# A nanobody interface on an Elizabethkingia NTF2 family protein

A strand-borne tryptophan, in the company of leucines, isoleucines and charged residues, distinguished the binding site on this nuclear transport factor 2 family protein from Elizabethkingia. All structures and outcomes described here were computed, not measured.

Target sequence: MLDLLLHDDLLFIIPTGEVITKEQDLKNYKDRIIEIEELIPETESLNIIEDTAVITLTIVLKGKFRGNSFETQYRYIRFWKSIENELKVIGGSCIPSIALTE

Starting nanobody: QVQLQESGGGLVQPGGSLRLSCAASGSISKLYAMGWYRQAPGKQREPVAISLSEETINYAEPVKGRFTISRDNAQNKVYLQMNSLKPEDTAVYYCWLLDLIRERSSWGQGTQVTVSS

Computed backbone of the complex, before any changes:
Amino acid sequence: MLDLLLHDDLLFIIPTGEVITKEQDLKNYKDRIIEIEELIPETESLNIIEDTAVITLTIVLKGKFRGNSFETQYRYIRFWKSIENELKVIGGSCIPSIALTE
Amino acid sequence: QVQLQESGGGLVQPGGSLRLSCAASGSISKLYAMGWYRQAPGKQREPVAISLSEETINYAEPVKGRFTISRDNAQNKVYLQMNSLKPEDTAVYYCWLLDLIRERSSWGQGTQVTVSS
């Protein structure tokens, strides 16, 4: 379960710019506010810095937000840290992809 | 979903060695963290060795210097070499993978290791 993978003190920035806590993130999931049906990774970077894995992604997410279907490309960063020999998510951000224009 | 199957457990005398193997049902990549956990009778499951990469590996203090985790990505296998075994190493050993993208863990069924005279 995601609850076991999240550090109690983590912080996220969601696409609205809002900062949320572990408790709020789990509540949004439990209340079916966001339901991820499919995750398709397209571009991936992984750096390991001592005990921390830093992952960036460009992904296509398909699912429902408040019951409404969505399919959107996002840019995503995640921080995983080894704490007491377990891996925990300690933070991250998810923003919409911004197409480059000239 | 990746399925995991451990093998190589058994009965061994103190001071002996065993090599545990874990076969994964699908391709594993550097985007997976890998490891071994163990659970002794009446105790909680605890991490033994966690590998973020071939170069970043954390061992639980009681096993440092005696256990070595390794991986073979071409054959989709994870290994745990256990040397200088002690009775307190007696436990069921579980293979574990974490998909860092999808944020999902996979667990094996476990293999019994018993260290006794």

Nanobody residues were numbered sequentially, not by an antibody scheme. Each step modified the incumbent, the best design so far, and was compared with it.

## CDR3 and the surface around target Trp80

The first step changed binder leucine 98 to tyrosine, and the predicted outcome for binding was a decline. Leu98, in CDR3, had rested against target Leu5, Trp80 and Leu87. The variant could not be placed reliably, but a large ring with a hydroxyl probably suited this nonpolar surface poorly.

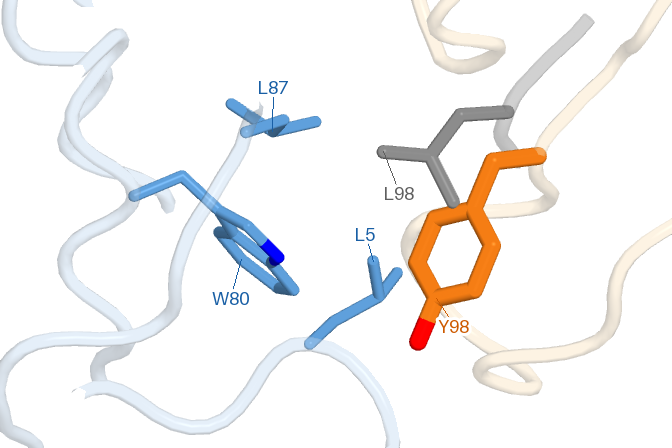
Leucine 98 to tyrosine near target Leu5, Trp80 and Leu87, with the old side chain gray, the new one orange and target residues blue. Dashes in these pictures mark polar contacts in a single prediction; only those that persist from model to model count as bonds in the text.

With leucine 100 to asparagine, the binder was predicted to underperform the incumbent by a wide margin. This CDR3 leucine had covered target Ile55 and Trp80. No dependable pose emerged, though an amide would plausibly lose hydrophobic contact there without finding good polar partners.

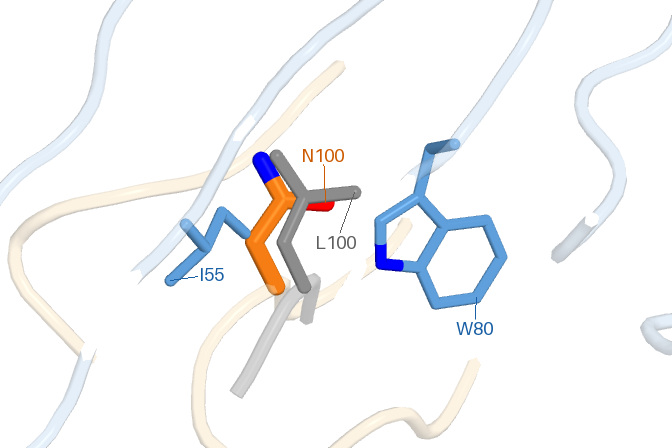
Leucine 100 to asparagine near target Ile55 and Trp80, with the variant laid onto the earlier pose.

Isoleucine 50 to valine, together with leucine 98 to aspartate, was expected to lower affinity sharply. Binder Ile50, in CDR2, had shared target Leu87 with binder Leu98. The variant's pose was uncertain and the substitutions could not be separated, although burying a carboxylate among nonpolar residues is generally costly.

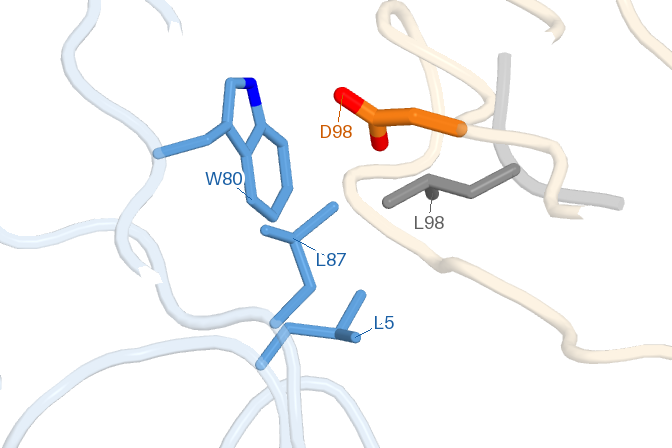
Leucine 98 to aspartate near target Leu5, Trp80 and Leu87.

Introduced together, leucine 98 to tyrosine and arginine 102 to methionine severely impaired predicted binding. Binder Arg102, in CDR3, had only grazed target Leu39 and Pro41. The decline exceeded that with Tyr98 alone, suggesting an added cost from methionine, but no trustworthy pose was available to explain it. The starting design remained the incumbent.

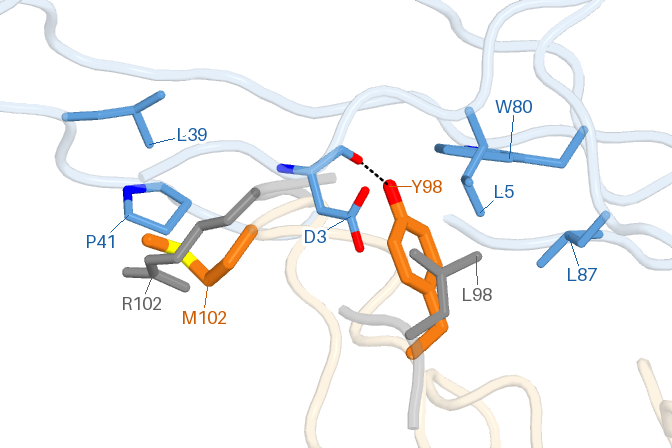
Leucine 98 to tyrosine and arginine 102 to methionine, with target Leu5, Leu39, Pro41, Trp80 and Leu87.

## CDR2 near target Asn85, and CDR1 near target Glu44

Next to the incumbent, the tyrosine 59 to leucine variant was predicted to bind better. Both side chains at this CDR2 position merely brushed target Asn85, and binder Ile50 lost its contact with target Leu87, so the contacts did not explain the gain. Leu59 was carried forward.

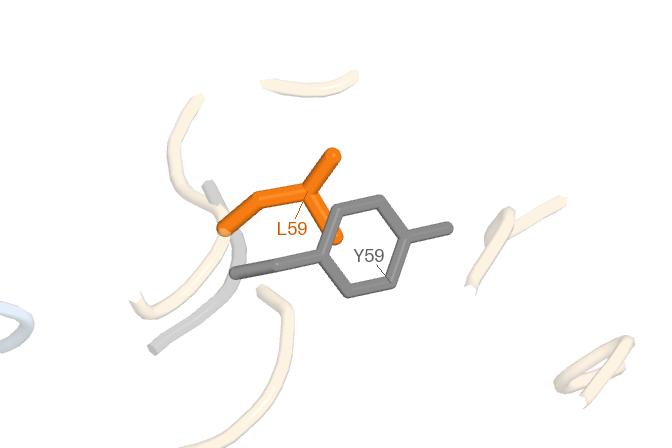
Tyrosine 59 to leucine, with no target residue close enough to be drawn.

The next step changed lysine 30 to arginine, with essentially no change in predicted binding. Either residue sat in CDR1 at the fringe of target Glu44, Ser45 and Leu46. The charge and the loose contact were both preserved, and lysine stayed.

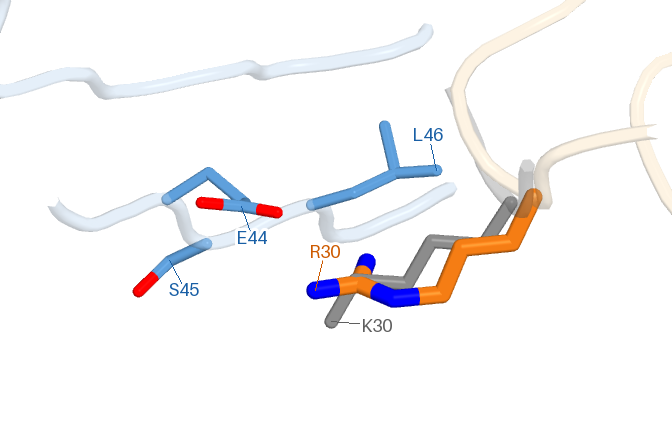
Lysine 30 to arginine near target Glu44, Ser45 and Leu46.

With serine 29 to tryptophan, the binder performed much like the incumbent in the predictions. The CDR1 serine had scarcely reached target Glu44, whereas tryptophan lay against target Pro41. The added contact brought no evident benefit, and the substitution was not kept.

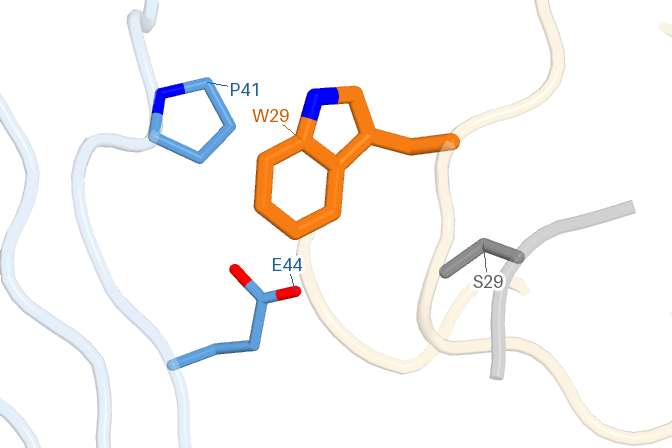
Serine 29 to tryptophan near target Pro41 and Glu44, with the old binder laid onto the new pose.

## The strands bearing target Leu39 and Ile48

Arginine 102 to tyrosine was expected to raise affinity. Where arginine had made glancing contact, the ring settled against target Leu39 and Pro41, and binder Ile50 regained target Leu87. A flat, rigid side chain probably covered this nonpolar patch better than a flexible one. Tyr102 joined the incumbent.

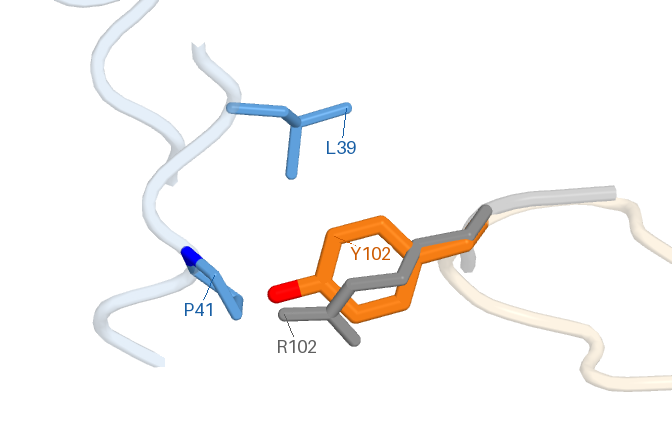
Arginine 102 to tyrosine near target Leu39 and Pro41.

Introduced together in CDR2, glutamate 55 to arginine and asparagine 58 to serine improved predicted binding. Glu55 had made no lasting contact, while Arg55 lay along target Ile48 and hydrogen-bonded to its backbone. Ser58 preserved the asparagine's hydrogen bonds to target Ser82 and Asn85.

Nearby, binder Leu52 exchanged target Leu87 for Leu46, binder Thr56 left target Ile48, and binder Ile50 left target Asn85. A positive charge may have suited the neighbourhood of target Glu50 and Asp51, but neither substitution was tested alone. Both were retained.

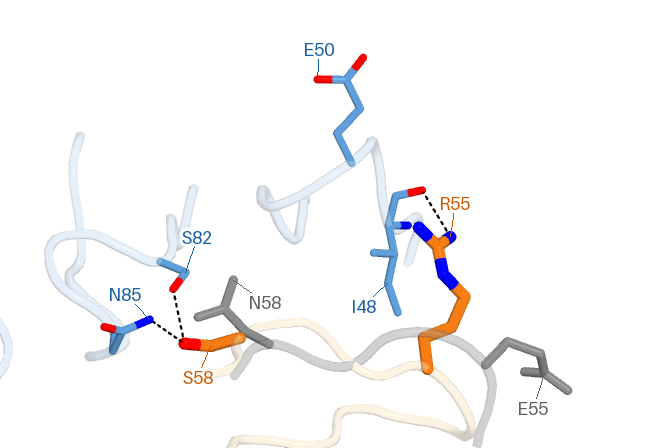
Glutamate 55 to arginine and asparagine 58 to serine, with target Ile48, Glu50, Ser82 and Asn85.

Compared with this incumbent, the isoleucine 57 to valine variant was predicted to bind worse. The CDR2 isoleucine had leaned on target Asp51, a contact that the shorter valine did not sustain. Binder Arg55 lost its hold on target Ile48, while binder Leu52 and Thr56 reverted to their earlier partners. Ile57 therefore seemed to support the arrangement of the whole loop, and it stayed.

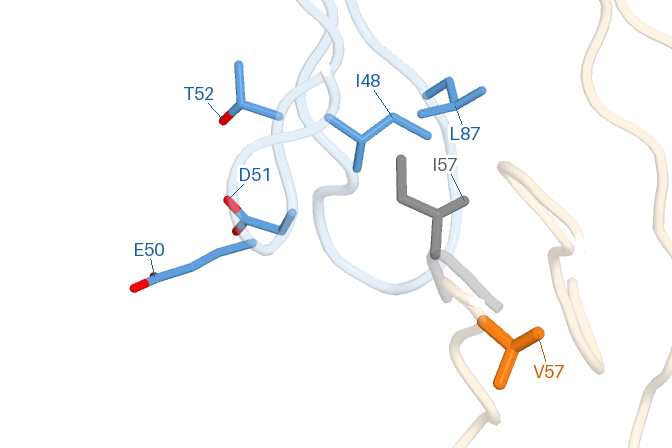
Isoleucine 57 to valine near target Ile48, Asp51 and Leu87.

## CDR3 beside target Arg78

A further step changed glutamate 103 to valine, and predicted binding was about the same. The glutamate had formed a salt bridge with target Arg78 and touched Trp80. Valine instead nestled against target Leu2, Leu5, Arg78 and Trp80, while the backbones of binder Leu100 and Ile101 hydrogen-bonded to target Arg78. These gains apparently offset the lost salt bridge, but Glu103 was kept.

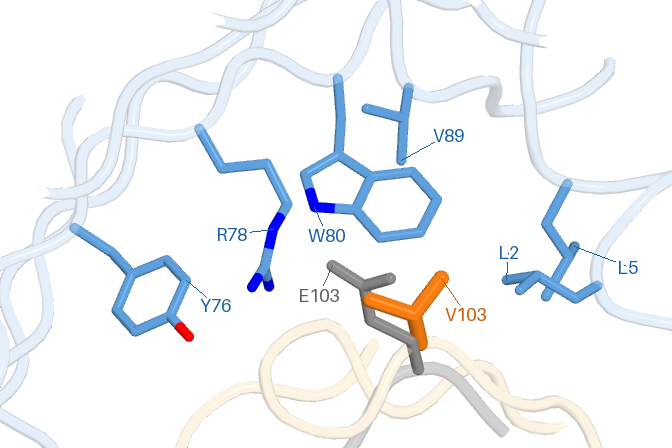
Glutamate 103 to valine near target Leu2, Leu5, Arg78 and Trp80.

With leucine 98 to asparagine and glutamate 103 to aspartate, the binder was predicted to underperform the incumbent. Asn98 still met target Trp80 but not Leu5 or Leu87, the latter now contacted by binder Trp96. Asp103 kept the salt bridge to target Arg78 but left Trp80. Thinner nonpolar coverage was a likely cause, though it could not be assigned to either substitution, and both were discarded.

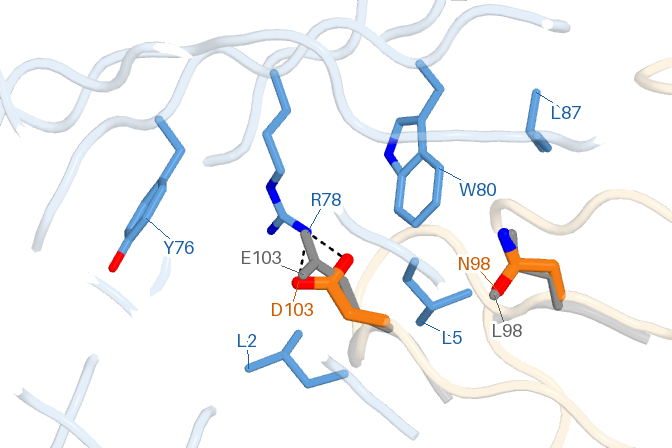
Leucine 98 to asparagine and glutamate 103 to aspartate, with target Leu5, Arg78, Trp80 and Leu87.

## Target Glu44 and Asp51

Lysine 30 to aspartate, combined with isoleucine 57 to threonine, was expected to lower affinity greatly. In the incumbent, binder Lys30 had by now formed a salt bridge with target Glu44. Aspartate lost it and only skimmed target Leu46, and binder Leu31 also parted from target Glu44. Thr57, like valine, made no steady contact, and binder Leu52 shifted from target Leu46 to Asp51 and Leu87. Charge repulsion and a disturbed CDR2 may both have contributed, and neither substitution was kept.

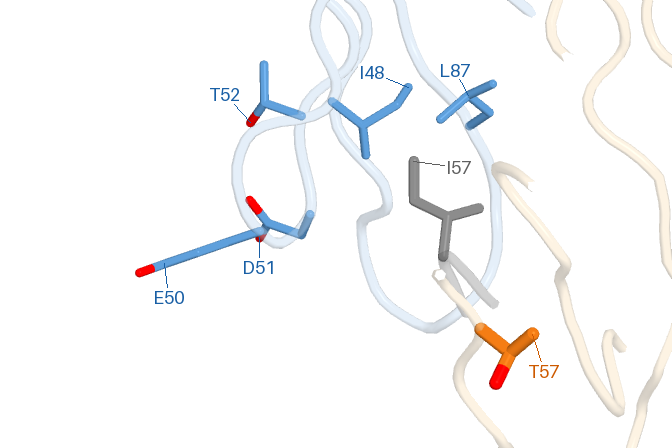
Isoleucine 57 to threonine near target Ile48, Asp51 and Leu87.

## CDR3 against target Leu87 and Pro41

When introduced alone, leucine 98 to phenylalanine strongly impaired predicted binding. The ring touched target Leu5 and Trp80 but not Leu87. Binder Ile50 also lost target Leu87, and framework Tyr37 of the binder lost its hydrogen bond to target Glu86. Taken with the tyrosine, aspartate and asparagine variants, this suggested that position 98 needed leucine's shape as well as its hydrophobicity.

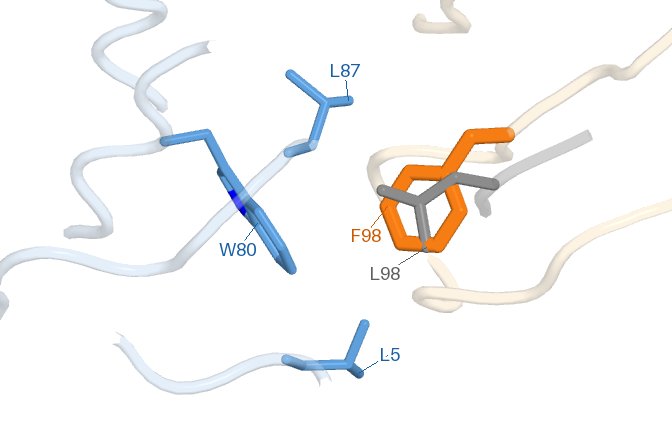
Leucine 98 to phenylalanine near target Leu5, Trp80 and Leu87.

Beside the incumbent, the isoleucine 101 to tryptophan variant was predicted to bind far worse. Both CDR3 side chains contacted target Pro41 and Leu57, but neighbouring binder Tyr102 lost target Pro41. The bulky indole may have crowded the loop, although the contacts only partly explained so large a decline. Ile101 remained.

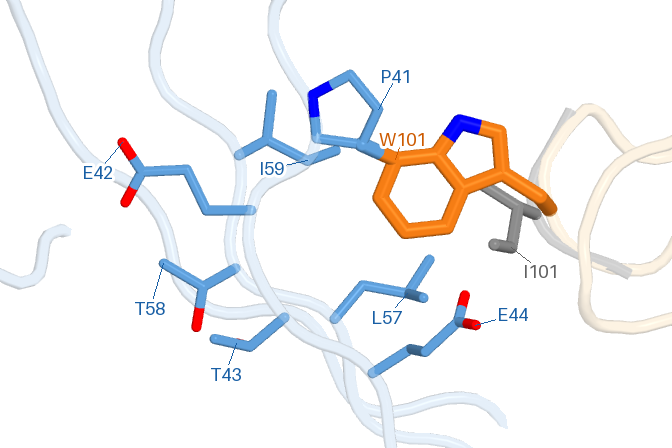
Isoleucine 101 to tryptophan near target Pro41, Glu44 and Leu57.

Another step changed tryptophan 96 to aspartate, and predicted binding was essentially unaltered. This CDR3 tryptophan had only just reached target Leu87, and aspartate had no persistent partner. The position appeared peripheral to binding, and Trp96 was left in place.

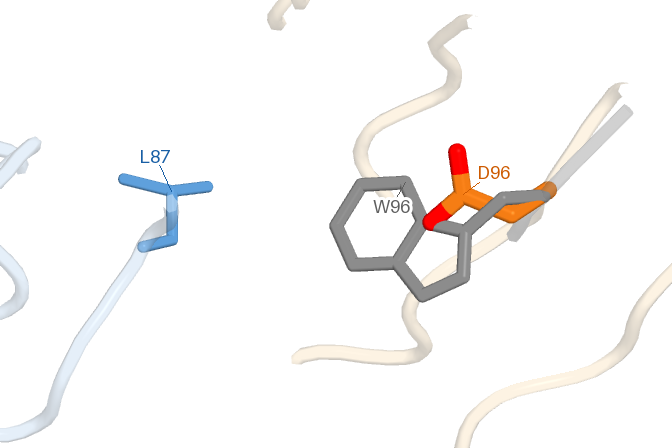
Tryptophan 96 to aspartate near target Leu87.

## The whole interface

The best design carried tyrosine 59 to leucine, arginine 102 to tyrosine, glutamate 55 to arginine and asparagine 58 to serine. It was predicted to bind far better than the starting nanobody, with a confidently modelled interface.

Final nanobody: QVQLQESGGGLVQPGGSLRLSCAASGSISKLYAMGWYRQAPGKQREPVAISLSERTISLAEPVKGRFTISRDNAQNKVYLQMNSLKPEDTAVYYCWLLDLIYERSSWGQGTQVTVSS

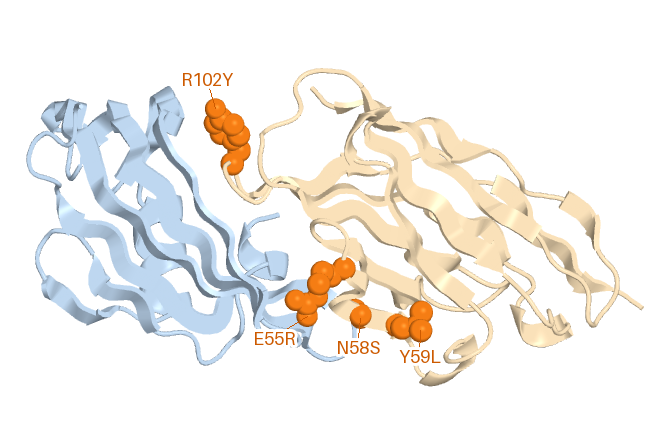
The final complex, with the target pale blue, the binder pale orange and the side chains that differ from the start as orange spheres.

The predictions favored a closely fitted aliphatic core in CDR3: Leu98 against target Leu5, Trp80 and Leu87, Leu100 against target Ile55 and Trp80, and Ile101 against target Pro41 and Leu57. Aromatic bulk was rewarded at binder position 102, where tyrosine covered target Leu39 and Pro41 and, in the final model, hydrogen-bonded to the Leu39 backbone. Position 103 accepted either glutamate's salt bridge to target Arg78 or valine's nonpolar contacts.

Around this core, the favored binder placed Ile57 against target Asp51 and a positive residue at position 30 near target Glu44. Arg55 at target Ile48 and Ser58 at target Ser82 and Asn85 were supported as a pair, and Leu59 was preferred for reasons that remained unclear. The predictions argued against polar residues at binder positions 98 and 100, aromatic rings at 98 and 101, shorter side chains at 57 and, less certainly, a negative charge at 30.